# Reading the interface of a minibinder against a restriction endonuclease

The starting design is a helical minibinder of 81 residues that lays its third and fourth helices against a bacterial restriction endonuclease. All structures and binding effects described here are computed predictions, not measurements.

Target sequence: MNNFQREGAISNTQVGRDFELRAQKILAGHGLELNLNHKVPCGLGNLKKNHAFDLGSDNPRIIVECKTQTWTSGGNIPSAKMKNWAEAMFYFHMAPPDYRKIFFAERSHRMGYKESLLSYFRRTQAHMIPYDVEFWELDRDSDALVRPEDQI

Starting binder: MKTIREKYEEVKRQSTVRDPGALAKLARLFELLEKSKNGDGASADEVHSEIPELLLKLGKYPGAKSLVRAFVKALREEQAQ

The two are predicted to dock like this:
């Protein structure tokens, strides 16, 4: 029986920060050396503002949003968290178009369903997702990336 | 080159969606796009937080995913200048 969470108390802030550091290490193992909290000017026309991506680099141009959000304990859609994911997609649109865009998410399933939260988001919100976003999904139980063909 | 207002009017004219709530959200999205281009830093931050929520809500209306795609196209065109 896999246990998704470590024993003991871990704050939500520590969980998010820990996941960003884990994503950084995994991406480094794939040859992508990225900085935490990487700021890129995003915006339109005469108004650009720095947005802090969870990880990134300017040479090569790469930006990453890291998401640890999971289904609610009752198996419901975490609507406030889906807004957070939509905001990430918005900032990917607003970044300079030559940035490589990686959405790095923790795999989360609800009971009785094969579809992960990431797969649910990709299916239901395809109309707002930039065509050039790469989805990297981490299975925390195995601490391994889910192969693209297995991202269901 | 089309203005943001002209892009909005074209999207609205071509739309088969008639729900007043959906059309109000579309109008608000294009208004926010205009404010993003002309606004100050603090106002732009508020505008950018609102757009993702509106996109989610608009996309729930029957047939309105096409309106979201059209807005996203306009957004990317304005980004490219």
């Amino acid at each position: 029986m896999n246990n998704f969470q470590r024993e003991g108390a871990i704050s939500n802030t520590q969980v998010g920060r820990d996941f960003e550091l884990r994503a950084q290490k995994i991406l480094a193992g794939h040859g992508l050396e990225l900085n935490l909290n990487h700021k890129v000017p995003c915006g339109l026309g005469n108004l650009k503002k720095n947005h802090a991506f969870d990880l990134g680099s300017d040479n090569p141009r790469i930006i990453v949003e890291c998401k640890t959000q999971t289904w609610t304990s009752g198996g419901n859609i975490p609507s406030a968290k889906m807004k957070n994911w939509a905001e990430a997609m918005f900032y990917f649109h607003m970044a300079p178009p030559d940035y490589r865009k990686i959405f790095f998410a923790e795999r989360s399933h609800r009971m009785g369903y094969k579809e992960s939260l990431l797969s649910y988001f990709r299916r239901t919100q395809a109309h707002m997702i930039p065509y050039d976003v790469e989805f990297w999904e981490l299975d925390r139980d195995s601490d391994a990336l889910v192969r693209p063909e297995d991202q269901i | 080159m089309k203005t943001i207002r002209e892009k909005y009017e074209e999207v609205k004219r071509q739309s088969t969606v008639r729900d007043p709530g959906a059309l109000a959200k579309l109008a608000r999205l294009f208004e926010l796009l205009e404010k993003s281009k002309n606004g100050d830093g603090a106002s732009a931050d508020e505008v950018h937080s609102e757009i993702p929520e509106l996109l989610l809500k608009l996309g729930k209306y029957p047939g309105a995913k096409s309106l979201v795609r059209a807005f996203v196209k306009a957004l990317r065109e304005e980004q490219a200048q």

On binder helix 3, H48, I51 and P52 gather around target F90, while E53 forms a salt bridge with target K83. Helix 4 runs from target H127 and M128 to H93 and M94, and helix 2 meets the target loop around L44. Each variant is built on, and compared with, the best design so far, called the reference.

## 1. L56→A and R69→F

Binder L56, on helix 3, touches target K83, A86 and Q125, while R69, on helix 4, rests against target H127. Together, the changes are predicted to impair binding.

A56 only grazes target K83. F69 reaches target A86, M89, F90, H93, H127 and M128, but the binder shifts and its P52 loses contact. The ring may displace helix 3, though its effect cannot be separated from the loss of leucine. Neither change is kept.

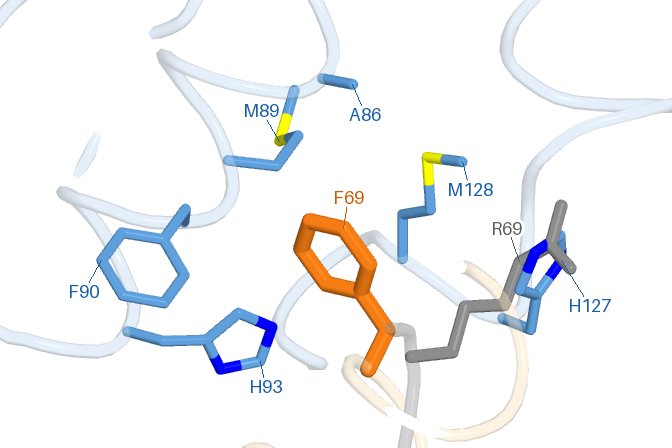
R69→F near target F90, H93 and H127, with the old binder overlaid on the new pose, the old side chain gray, the new one orange and target residues blue. The close-ups each come from a single predicted structure, whose polar contacts are dashed; the text follows the consensus of the predictions, so the two can differ.

## 2. L56→F

The same leucine, beside target K83, A86 and Q125, now changes alone. The modelled interaction gets stronger.

F56 keeps target K83 and A86 and exchanges Q125 for M82. An aromatic ring pairs well with methionine, which may explain the gain in this setting. This variant becomes the reference.

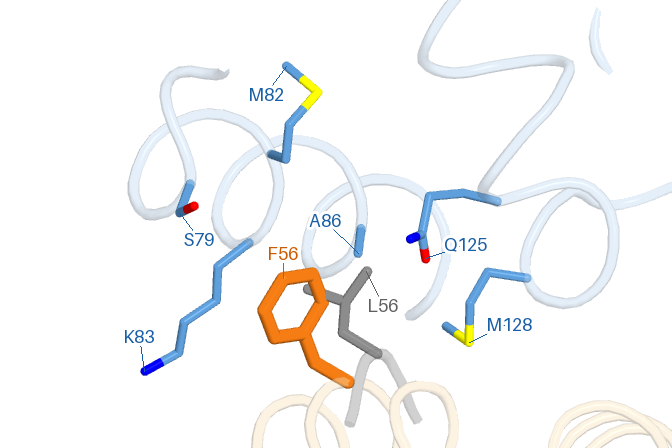
L56→F beside target M82, K83, A86 and Q125.

## 3. F56→Q and K65→Q

Binder F56 lies against target M82, K83 and A86, and K65, on helix 4, against target H127. Predicted binding weakens, so the reference stands.

Q65 still meets target H127, but Q56 lacks the contact with target M82. Binder R76 also trades a hydrogen bond to target H93 for a salt bridge with target D132. Lost nonpolar contact is a plausible cost, although either change could be responsible.

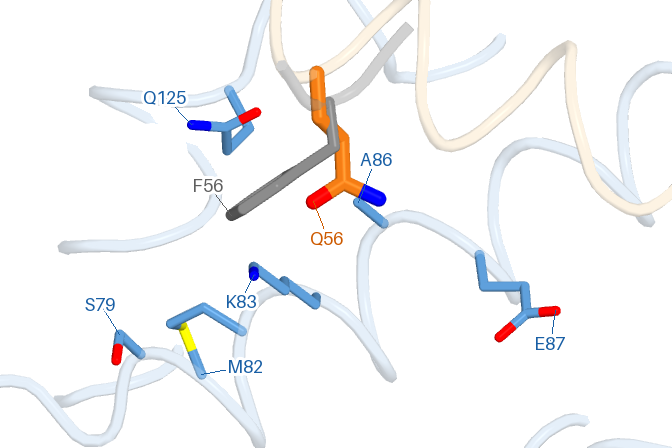
F56→Q with target M82, K83 and A86.

## 4. L75→P

Binder L75 sits in helix 4, touching target M94. The change is predicted to impair binding severely and is dropped.

P75 has no lasting target contact, and neighboring V72 and R76 lose their interactions with target H93. Proline lacks the backbone NH that a helix uses for hydrogen bonding, so it probably distorts this stretch.

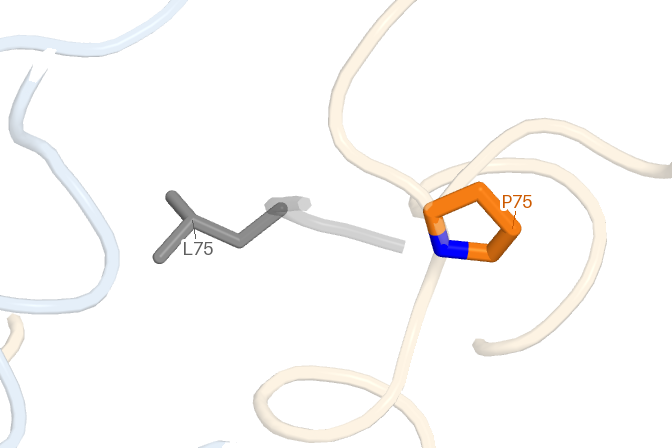
L75→P, with the old binder overlaid on the new pose and no target residue near enough to draw.

## 5. G59→L and V68→L

G59, on binder helix 3, just brushes target H127, while V68, on helix 4, contacts target H127 and M128. The modelled interaction gets much weaker.

Both leucines touch target H127, and L68 retains target M128, so the contacts do not explain the drop. Crowding by either larger side chain is possible. The reference is unchanged.

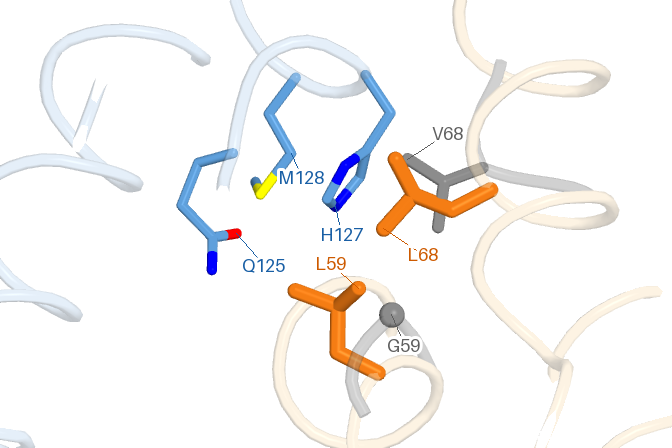
G59→L and V68→L around target Q125, H127 and M128.

## 6. K65→Y

Binder K65 leans on target H127. Tyrosine here is predicted to impair binding and is not kept.

Y65 preserves that contact and adds a hydrogen bond to the backbone of target T124. The contacts leave the loss unexplained, and show that an extra hydrogen bond need not help.

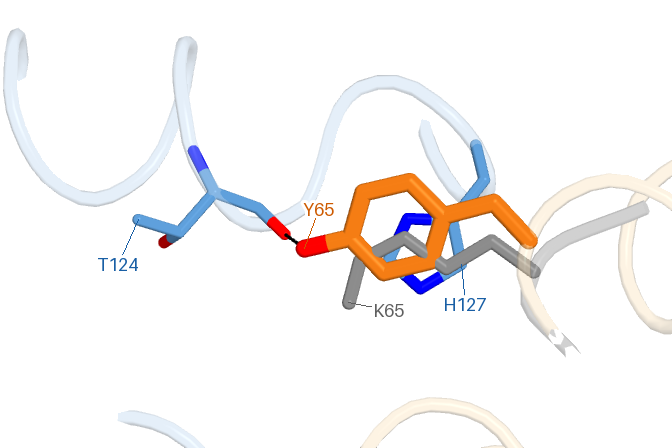
K65→Y next to target T124 and H127.

## 7. V72→L and Q79→V

Both positions lie on binder helix 4. V72 touches target H93, while Q79 contacts target L44 and M94 and hydrogen bonds to the target backbone from H93 to A95. The pair is predicted to improve binding.

L72 now spans target H93 and M128. V79 keeps the contacts with target L44 and M94 without the hydrogen bonds. Elsewhere, binder H48 gains target M94, and binder F56 loses target M82. Better nonpolar packing may account for the gain, but neither change is tested alone. Both enter the reference.

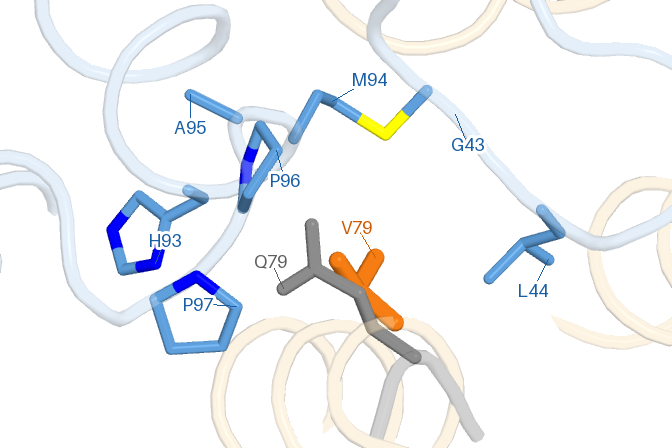
Q79→V among target L44, H93, M94 and A95.

## 8. F56→L

In the new reference, binder F56 rests against target K83. Restoring leucine leaves predicted binding about the same.

L56 makes the same contact. With target M82 no longer engaged, the ring may have lost its earlier advantage. F56 stays.

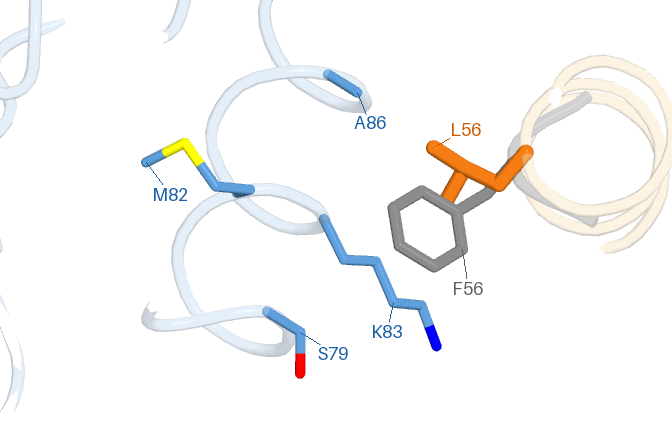
F56→L near target M82, K83 and A86.

## 9. F56→V

Binder F56, against target K83, is replaced by a still smaller side chain. The modelled interaction is essentially unchanged.

V56 only skims target K83 and A86, suggesting that this position now contributes little. The reference keeps phenylalanine.

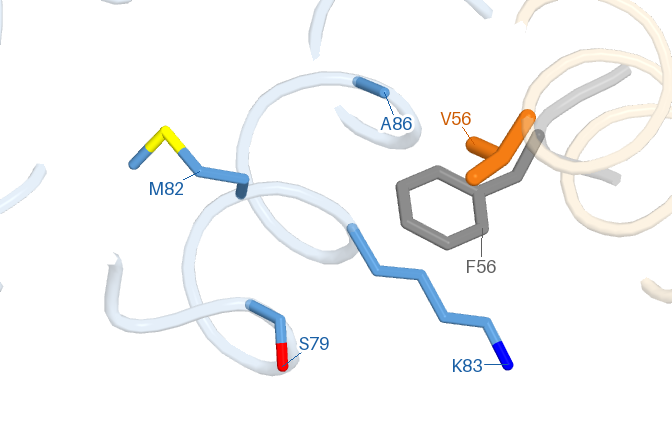
F56→V facing target M82, K83 and A86.

## 10. D45→E and V68→F

D45, on binder helix 3, forms a salt bridge with target K49, and binder V68 touches target H127. These changes are predicted to impair binding greatly.

E45 holds no steady contact. F68 reaches target H127 and M128, while binder L55 loses M128. The broken salt bridge, crowding by the ring, or both could be the cause. Neither change is carried forward.

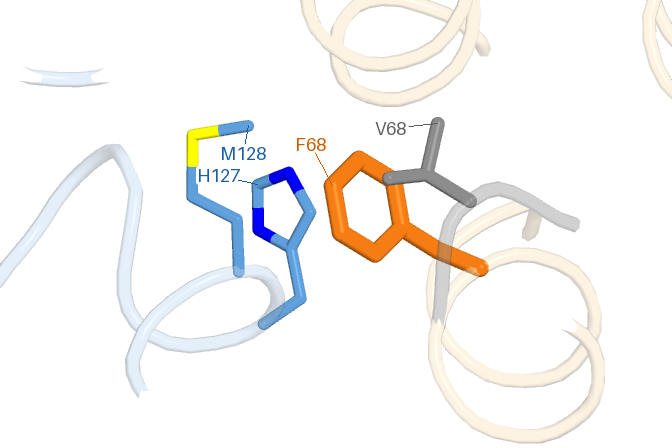
V68→F beside target H127 and M128.

## 11. P52→F

Binder P52 lies within helix 3 and touches target F90. The modelled interaction gets stronger.

F52 extends across target K83, A86, E87, F90 and M128. The ring probably fills a largely nonpolar patch, and removing proline may also steady the helix. F52 joins the reference.

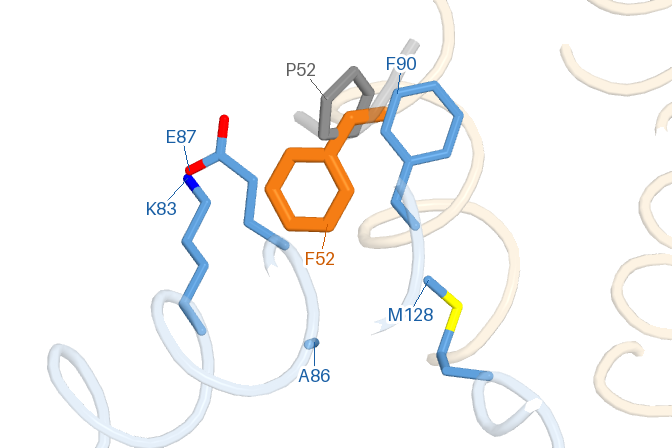
P52→F with target K83, A86, E87, F90 and M128.

## 12. L75→Q

Binder L75 still contacts target M94. With glutamine, predicted binding holds level, and the reference stands.

Q75 makes only glancing contact with target F90, H93 and M94. Leucine's packing thus seems dispensable, which supports a backbone explanation for the proline result.

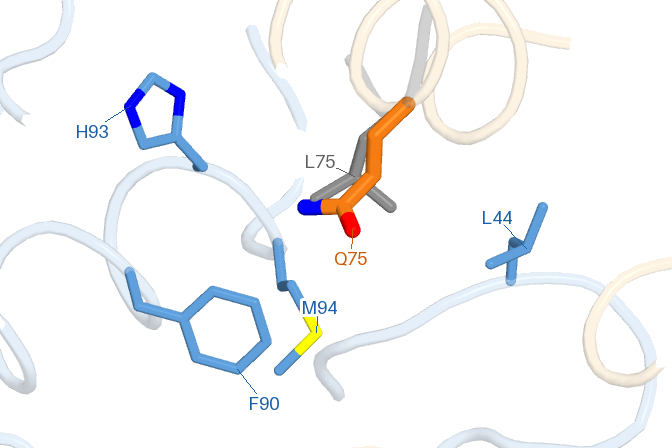
L75→Q near target F90, H93 and M94.

## 13. N38→H and F56→Q

N38, on binder helix 2, grazes target N46, while binder F56 now touches target K83 and A86. The pair has little predicted effect and is not adopted.

H38 remains peripheral, and Q56 lightly brushes target K83, A86 and M128. Position 56 again appears tolerant, perhaps helped by binder F52 covering the same target residues.

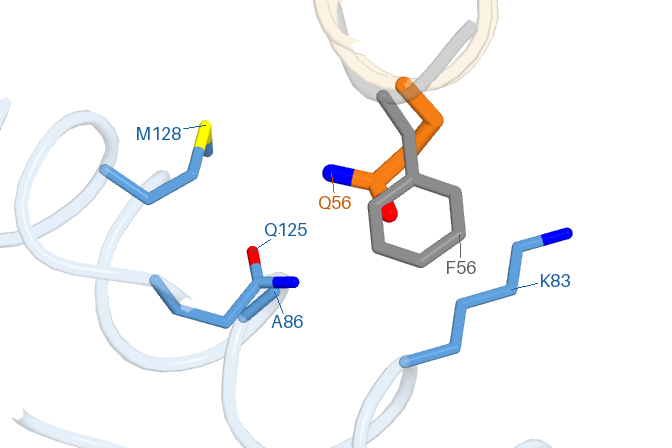
F56→Q alongside target K83, A86 and M128.

## 14. L75→F

Binder L75, next to target M94, becomes aromatic. The modelled interaction stays about as strong.

F75 touches target L44, F90, H93 and M94, while binder A44 and A80 lose contacts with target K49 and P97, respectively. These effects may offset each other, or packing here may matter little. L75 remains.

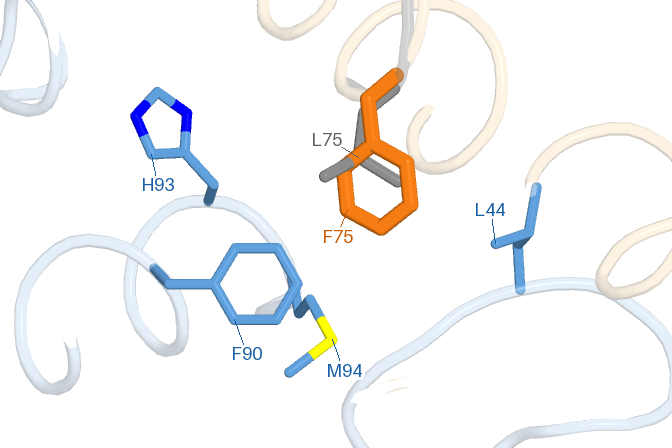
L75→F among target L44, F90, H93 and M94.

## 15. V79→A

Binder V79 contacts target M94 near the end of helix 4. Shortening it makes no clear difference to predicted binding.

A79 has only a faint contact with target L44, so valine's packing is probably not essential. The reference retains V79.

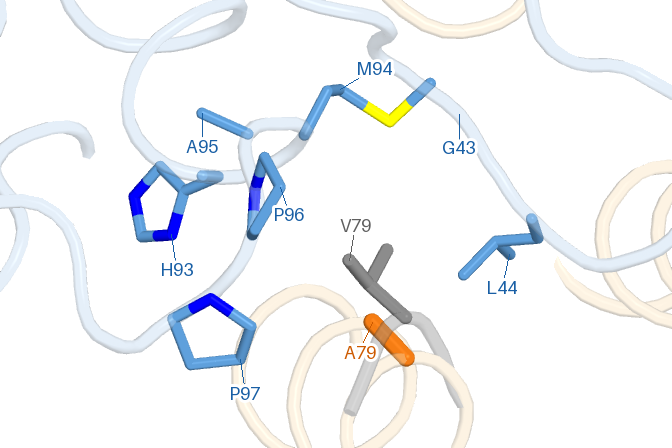
V79→A near target L44 and M94.

## 16. I51→Q and E78→K

I51, on binder helix 3, meets target F90, and E78, on helix 4, meets target L44. Predicted binding is much the same, and neither change is kept.

Both new residues preserve those contacts. Their methylene groups may supply enough nonpolar surface despite the altered polarity and charge.

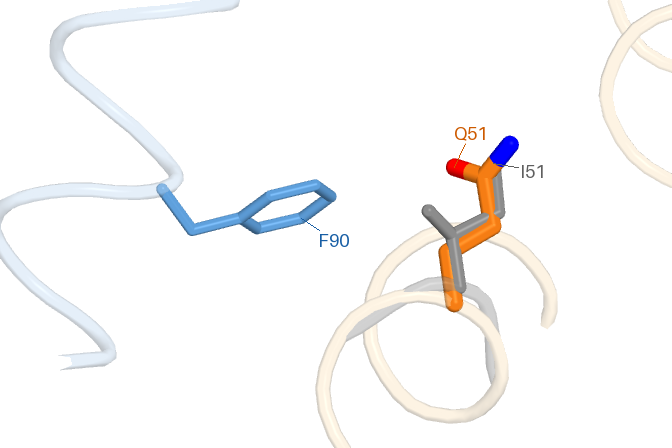
I51→Q beside target F90.

## 17. V79→H

Binder V79, against target M94, is exchanged for a polar ring. The modelled interaction scarcely changes.

H79 hydrogen bonds to the backbone of target G43, M94 and A95, and also touches target L44 and P97. The cost of stripping water from these polar groups may cancel the benefit. V79 stays.

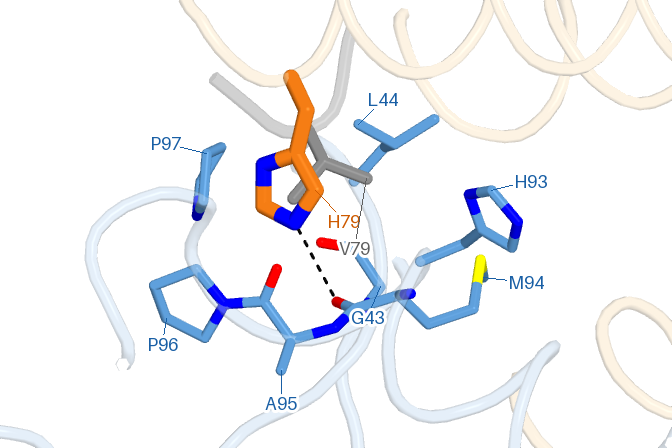
V79→H with target G43, M94, A95 and P97.

## 18. A80→H

Binder A80, at the tip of helix 4, touches target P97. The change is predicted to be roughly neutral and is not retained.

H80 meets the same proline, while binder R76 loses its contact there. The added bulk seems to find no new partner.

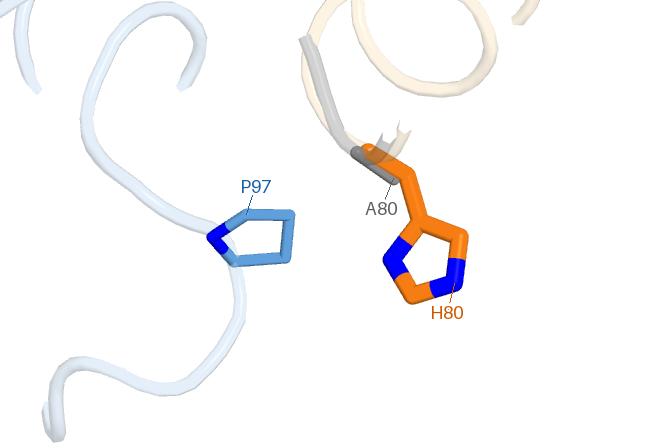
A80→H next to target P97.

## What the predictions favor against this target

The best design is variant 11, carrying P52→F, L56→F, V72→L and Q79→V. It is predicted to bind far better than the start, and its interface is modelled with confidence.

Final binder: MKTIREKYEEVKRQSTVRDPGALAKLARLFELLEKSKNGDGASADEVHSEIFELLFKLGKYPGAKSLVRAFLKALREEVAQ

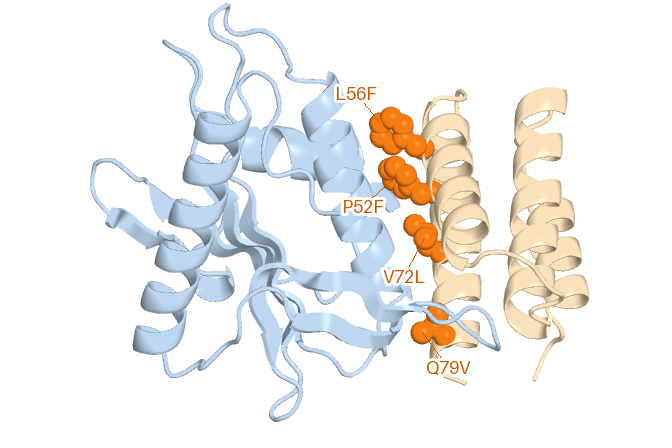
The final complex, with the target pale blue, the binder pale orange and side chains that differ from the start as orange spheres.

The predictions favor nonpolar coverage of the target surface around A86, F90, H93 and M128. Phenylalanine at binder position 52 has the clearest support. Leucine at 72 also suits this surface, although its predicted gain comes together with V79. Around this core, binder D45, E53 and R76 form salt bridges with target K49, K83 and D132, respectively, none tested alone.

Phenylalanine at binder position 56 helps in the design where it reaches target M82, but later designs accept smaller or polar residues. Binder positions 75, 79 and 80 also tolerate different side chains, and extra contacts there bring no clear predicted gain.

The predictions disfavor proline at binder position 75 and tyrosine at 65. They also favor leaving binder G59, K65, V68 and R69 as they are around target H127: every variant that alters one of them weakens modelled binding, though only K65→Y isolates a single change.